# Fitting a minibinder to the helices of an Hpt domain

How can a small protein cover an oily patch while accommodating the charges around it? That was the problem posed by an Hpt domain-containing protein from a Planctomycetales bacterium, whose largely helical site mixes aromatic and aliphatic side chains with acidic and basic ones.

The target sequence, possibly one domain of the protein: MTTTTTDAPIYSTLADDPDWAELVEMFVDDVPDRIATIEHSYTSGDRESLRRVAHQLKGAAGSYGFDSVTDVAAQLERAIDTAEPADVIDQATERLIATCQRLRSGTPQ

The starting 64-residue minibinder: NYSKLYYIKRHLRILRAIAQGEIEAEDEEEEFEVEDDDINFALQPLKKKFKKLEAEQKAKKKKQ

Predicted complex (target, then binder):
């Protein structure tokens, strides 16, 4: 059974270290601005800007312990780099946004 | 990447010192101007916190 909740929270692998817990909180607090950039780039049709924000998230999210963001950002970047059809880019963009919306600071209770 | 982690940790120390009143945010503005685009992007959350702390210190000085 592959029933998954796309709304399930995603926590950082680094959140148990006091220094990283604070850094992760800062990163998560910035996520809405990153989503807005993704949405703007996507709706404007600006593939270079969309590729750039995906590239930047791929590089930064891993540093903050969010490898699931790294993975979906890499998928979007690759889809743009290889000129995949629009529906592939649309789906990769949606997955990136959905994953970013699930990010939480702190640790699971 | 070690360079991103180094900058992130260094800037956290600076932010903590500003928040504790040990140093002035305006004296640290150059430390938050990083040329590497990937490092600068990784620092964006910390830069937002820096601007907030700077504004708070400026407002406190104006009331005094």
């Amino acid at each position: 059974m592959t029933t998954t909740t796309t709304d399930a929270p995603i926590y950082s692998t680094l959140a148990d270290d006091p220094d990283w817990a604070e850094l992760v909180e800062m990163f998560v607090d910035d996520v809405p601005d990153r989503i807005a950039t993704i949405e703007h780039s996507y709706t404007s049709g600006d593939r270079e800007s969309l590729r750039r924000v995906a590239h930047q998230l791929k590089g930064a999210a891993g540093s903050y312990g969010f490898d699931s963001v790294t993975d979906v950002a890499a998928q979007l970047e690759r889809a743009i780099d290889t000129a995949e059809p629009a529906d592939v880019i649309d789906q990769a963009t949606e997955r990136l946004i959905a994953t970013c919306q699930r990010l939480r600071s702190g640790t699971p209770q | 990447n070690y360079s991103k982690l180094y900058y992130i940790k260094r800037h956290l120390r600076i932010l903590r010192a500003i928040a504790q009143g040990e140093i002035e945010a305006e004296d640290e503005e150059e430390e938050f101007e990083v040329e590497d685009d990937d490092i600068n992007f990784a620092l964006q959350p910390l830069k937002k916190k820096f601007k907030k702390l700077e504004a708070e210190q400026k407002a406190k000085k104006k009331k005094q």

All structures and binding changes here came from a computer model judging predicted interfaces, and none was measured.

The binder began with helices 1 and 3 against target Trp20, Leu23, Met26 and their neighbours, flanked by salt bridges. Each round made replacements in the running best, initially this starting design. Replaced residues are always the binder's, and their contact partners the target's.

## Round 1: L15I/P45F

Given L15I/P45F, the binder was predicted to bind far worse. Leu15 in helix 1 had only grazed target Met26, while Pro45 in helix 3 nestled against Met26 and Phe27. The variant could not be placed reliably. Phenylalanine may have overfilled proline's space, though neither replacement was tested alone.

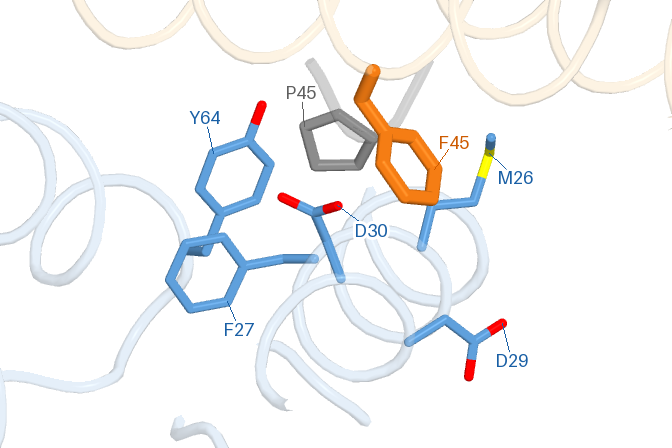
P45F near target Met26, Phe27 and Tyr64, with the old side chain gray, the new one orange and target residues blue. The close-ups each come from a single predicted structure, whose polar contacts are dashed; the text follows the consensus of the predictions, so the two can differ.

## Round 2: L15M/K48Q

Consider L15M/K48Q, which worsened predicted binding. Lys48 in helix 3 had formed salt bridges with target Asp30 and Asp33, which neutral glutamine cannot do. That seemed likelier to matter than changing the peripheral Leu15, but the pose was uncertain.

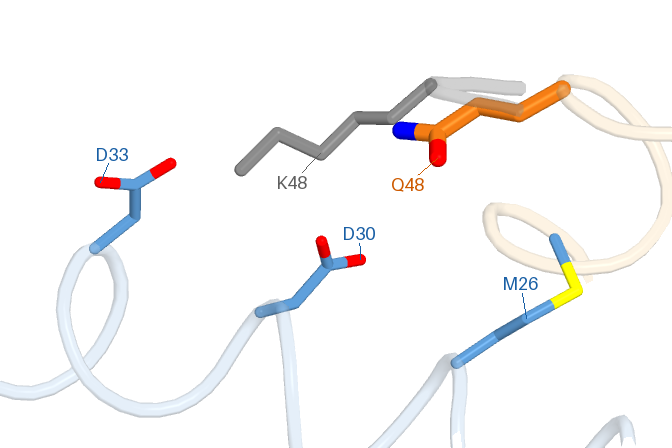
K48Q with target Met26, Asp30 and Asp33.

## Round 3: I8R/R16F

Carrying I8R/R16F, the binder was greatly impaired in modelled binding and had no dependable pose. In helix 1, Ile8 had rested against target Trp20, Leu23 and Tyr64, while Arg16 paired with Asp19 and Glu22. Putting charge among nonpolar groups and removing it beside acids could both have hurt.

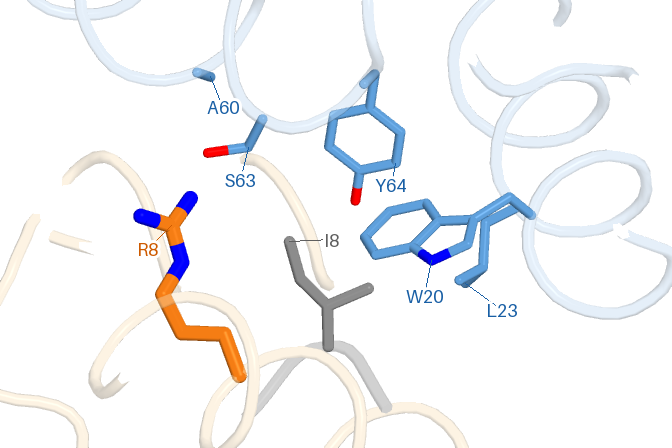
I8R overlaid on the earlier pose, near target Trp20, Leu23 and Tyr64.

## Round 4: L46Y

With L46Y, the binder was expected to bind far worse. Leu46 in helix 3 had lain against target Leu23 and Met26. Tyrosine's hydroxyl may have lacked a partner in these oily surroundings, although no trustworthy pose emerged to check this.

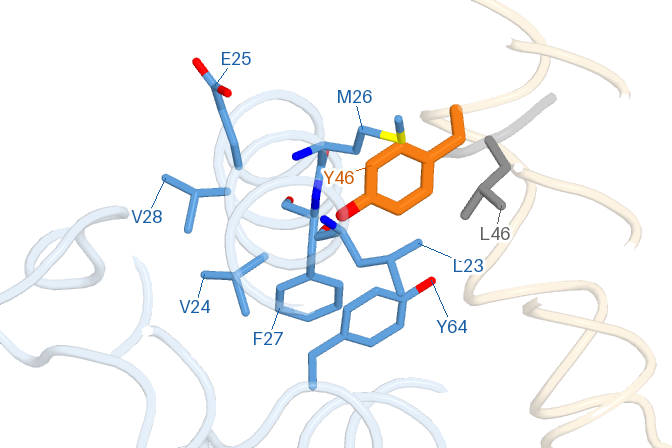
L46Y overlaid on the earlier pose, near target Leu23, Met26, Phe27 and Tyr64.

## Round 5: K4V/F41L

The pair K4V/F41L weakened computed binding and left the pose unresolved. Lys4 in helix 1 had hydrogen-bonded to the backbone of target Gly59, which valine's side chain cannot do. Phe41 in helix 3 had fitted against Arg34, Gln56, Leu57 and Ala60, a surface leucine might cover less fully.

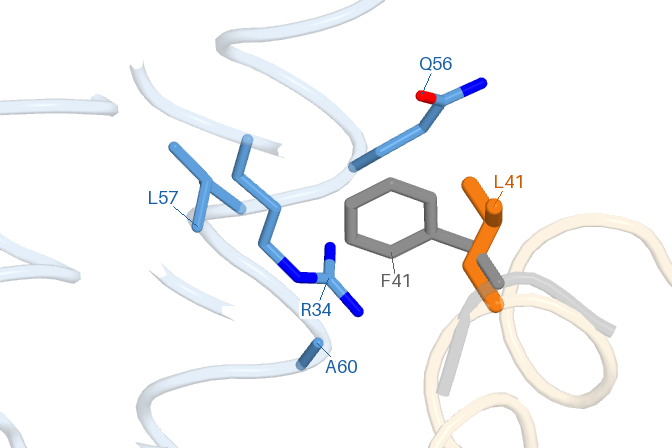
F41L with target Arg34, Gln56, Leu57 and Ala60.

## Round 6: K48L

Carrying K48L, the binder fell behind the running best in predicted binding. Its placement was uncertain, but this lone replacement suggested that lysine's attraction to target Asp30 and Asp33 outweighed any repulsion from nearby Arg34.

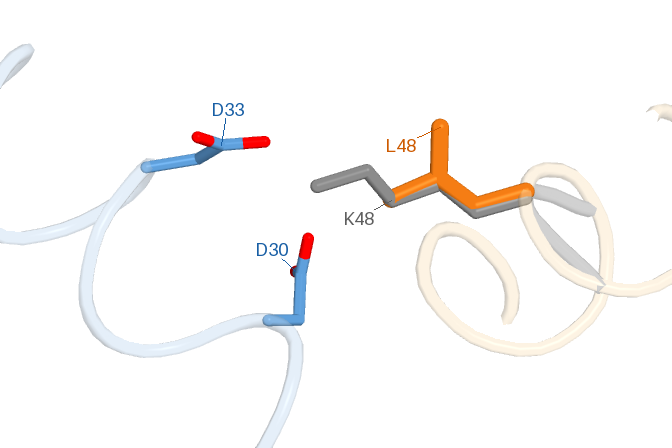
K48L overlaid on the earlier pose, beside target Asp30 and Asp33.

## Round 7: K4R/A19R

Given K4R/A19R, the binder was predicted to bind better, and became the running best. Arg4 kept the hydrogen bond to target Gly59, lay against that residue and added a hydrogen bond to Ser63. Further along helix 1, Arg19 formed a salt bridge with Glu22, where alanine had made no lasting contact.

Arginine's reach and broad hydrogen-bonding tip plausibly suited both spots, though their contributions could not be separated. Binder Leu46 meanwhile lost touch with target Met26.

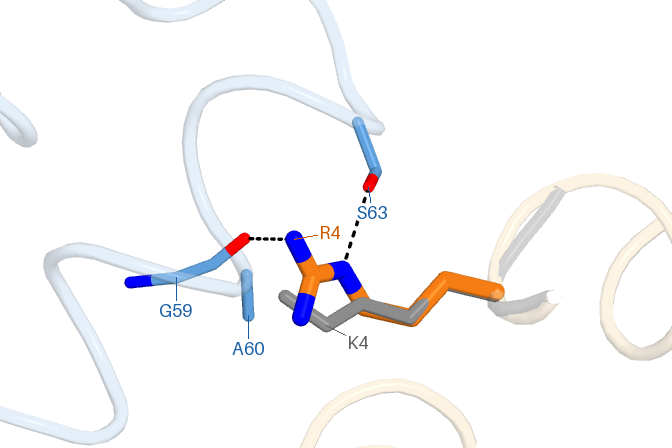
K4R with target Gly59, Ala60 and Ser63.

## Round 8: L5I/R16K

Next came L5I/R16K, which left modelled binding about the same and was not kept. Ile5 retained leucine's contact with target Trp20 but lost Ser63. Lys16 still paired with Asp19 but no longer with Glu22, and binder Leu15 slipped off Met26. Preserving each side chain's character apparently sufficed.

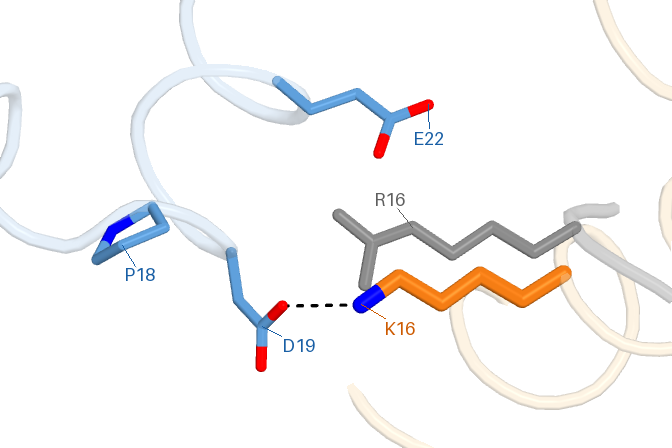
R16K with target Pro18, Asp19 and Glu22.

## Round 9: D38S

Carrying D38S, the binder was essentially unchanged in predicted binding, so Asp38 stayed. This helix 3 residue had only brushed target His55 and Gln56. Serine made no persistent contact, while binder Leu46 regained Met26. The aspartate seemed to contribute little at this stage.

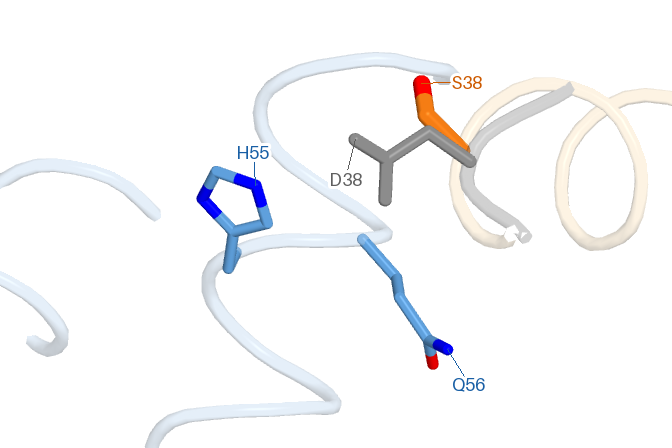
D38S with target His55 and Gln56.

## Round 10: L15Y/F41W

With L15Y/F41W, the binder was expected to bind worse. Tyr15 met target Met26 as leucine had, and binder Leu46 regained that contact. Trp41 kept Gln56 and made a backbone hydrogen bond with Arg34, but lost Leu57 and Ala60. The larger ring probably fitted less well, though its effect was not isolated.

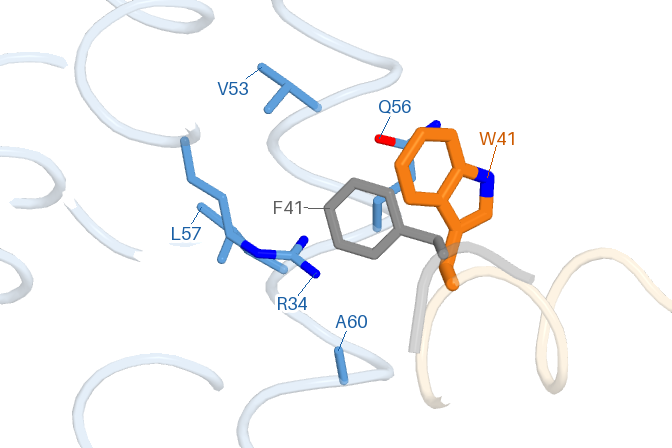
F41W with target Arg34, Gln56, Leu57 and Ala60.

## Round 11: R16Y/R19H

Consider R16Y/R19H, which sharply reduced predicted binding and gave no reliable pose. Arg16 had paired with target Asp19 and Glu22, and Arg19 with Glu22. Tyrosine and mostly neutral histidine presumably left this acidic edge short of positive partners.

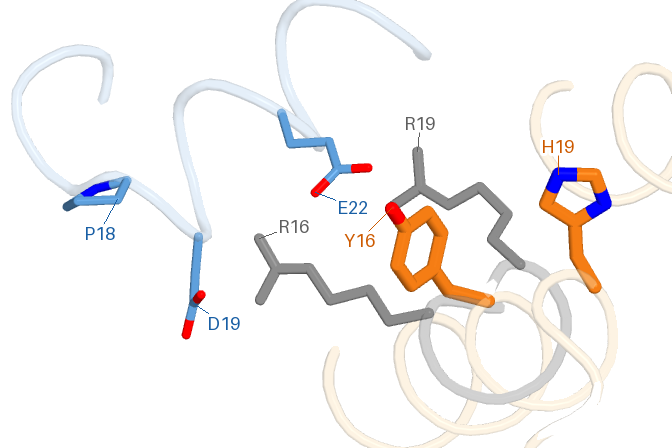
R16Y and R19H overlaid on the earlier pose, near target Asp19 and Glu22.

## Round 12: F41K

Carrying F41K, the binder was severely impaired in computed binding and could not be positioned with confidence. Lysine removed the ring that had covered target Leu57 and Ala60 and would bring positive charge near Arg34. Together with the leucine and tryptophan variants, this suggested a spot particularly suited to phenylalanine.

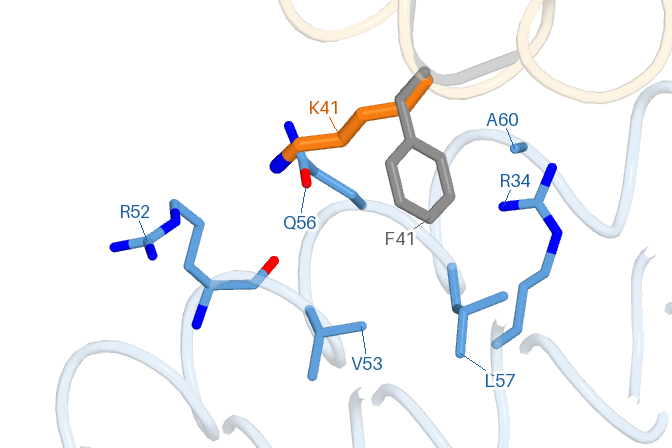
F41K overlaid on the earlier pose, near target Arg34, Gln56, Leu57 and Ala60.

## Round 13: R16Y/D38A

Given R16Y/D38A, the binder was predicted to bind far worse, with its pose in doubt. Since Asp38's light touch on target His55 and Gln56 had proved dispensable with serine, the likelier cause was losing Arg16's salt bridges to Asp19 and Glu22.

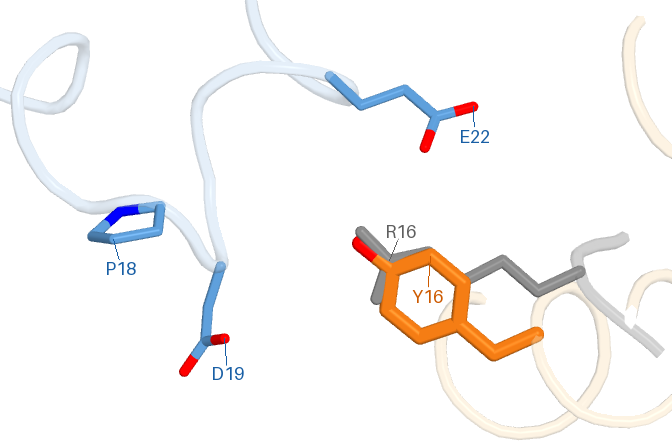
R16Y with target Pro18, Asp19 and Glu22.

## Round 14: R4F/I8R

The combination R4F/I8R greatly weakened modelled binding and yielded no credible pose. Phenylalanine could not reproduce Arg4's hydrogen bonds to target Gly59 and Ser63, and Arg8 again put charge where isoleucine had met Trp20, Leu23 and Tyr64. Either could have been responsible.

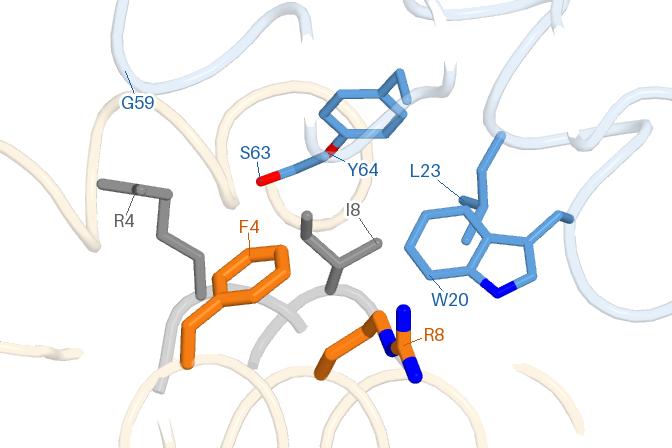
I8R and R4F with target Trp20, Leu23, Gly59, Ser63 and Tyr64.

## Round 15: I8M/L46F

Carrying I8M/L46F, the binder improved in predicted binding and became the running best. Leu46 had contacted only target Leu23, whereas Phe46 also reached Trp20 and Tyr64. Met8 gave up isoleucine's contacts with Trp20 and Leu23, settling against Ser63 and Tyr64.

The neighbours shifted too. Binder Pro45 gained target Leu23 and Tyr64, and Lys49 gained Glu22, while Leu5 and Lys9 left Trp20 and Leu12 left Leu23. Helix 3 thus took over much of the oily patch. The contrast with L46Y might reflect the absent hydroxyl, room made by flexible methionine, or both.

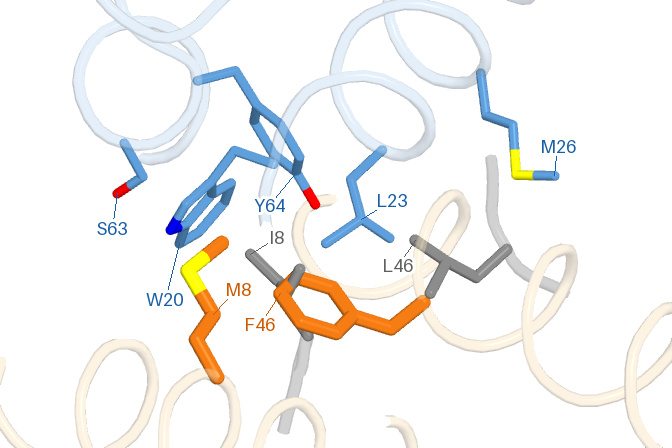
I8M and L46F with target Trp20, Leu23, Met26, Ser63 and Tyr64.

## Round 16: D37P

With D37P, the binder was expected to bind better, and this became the running best. Asp37 had skimmed target Arg52 and Gln56, and proline skimmed only Gln56, so contacts did not explain the gain. Proline may have steadied the backbone near the start of helix 3.

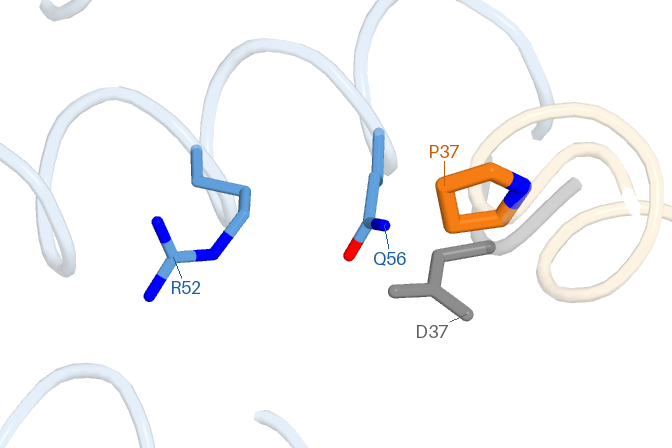
D37P with target Arg52 and Gln56.

## Round 17: L43A/K52R

Consider L43A/K52R, which made predicted binding far worse. In helix 3, Ala43 lost leucine's faint contact with target Tyr64, and binder Arg52 lay against Met26 instead of keeping lysine's salt bridge to Glu22. The lost bridge may have mattered, as might reduced support within the binder's fold.

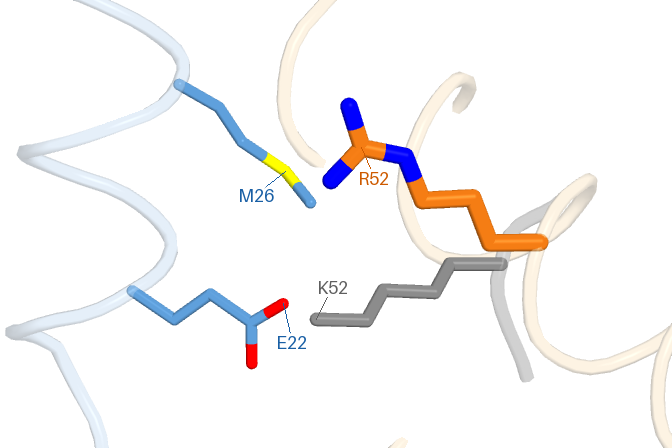
K52R with target Glu22 and Met26.

## Round 18: R13K/Q44R

Carrying R13K/Q44R, the binder was about level with the running best in computed binding, and neither replacement was kept. Position 13 in helix 1 made no lasting target contact with either residue. In helix 3, Gln44 had grazed target Asp30 and Arg34. Arg44 paired with Asp30 but sat close to Arg34, so attraction and repulsion may have cancelled.

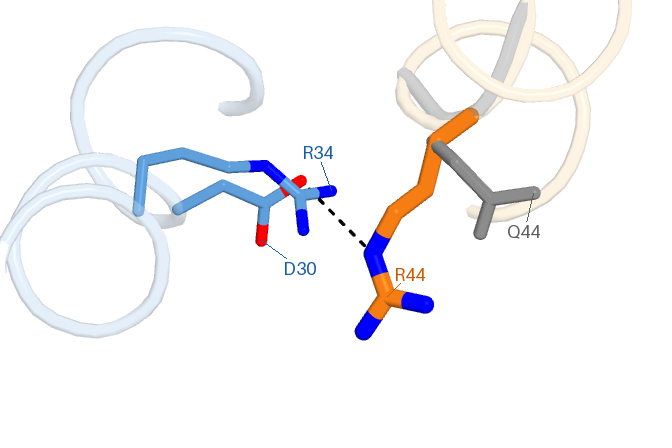
Q44R with target Asp30 and Arg34.

## What the target wants

The best design came from round 16 and carried K4R/I8M/A19R/D37P/L46F. It had a confidently modelled interface and was predicted to bind far better than the start.

Its sequence: NYSRLYYMKRHLRILRAIRQGEIEAEDEEEEFEVEDPDINFALQPFKKKFKKLEAEQKAKKKKQ

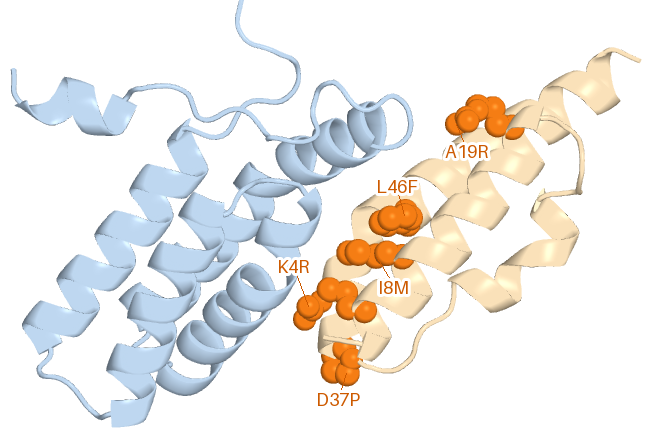
The final complex, with the target pale blue, the binder pale orange and side chains differing from the start as orange spheres.

The predictions favored a nonpolar centre on binder helix 3: Phe41 against target Leu57 and Ala60, compact Pro45 against Leu23, Met26, Phe27 and Tyr64, and Phe46 against Trp20, Leu23 and Tyr64. Met8 adjoined this centre, and the backbone of binder Ala42 hydrogen-bonded to target Tyr64.

Around the edge, they favored positive side chains: Arg4 at the backbone of target Gly59, arginine or lysine at binder position 16 for Asp19, Lys48 for Asp30, and Lys49 and Lys52 for Glu22. Pro37 helped without adding contacts. Arg19 was retained, although its salt bridge was not among the final contacts.

The models argued against lysine at binder position 41, tyrosine at 46 alongside Ile8, and removing the charge at 48. On evidence from paired replacements, they also disfavored arginine at 8, aromatic rings at 16 or 45, and resizing Phe41.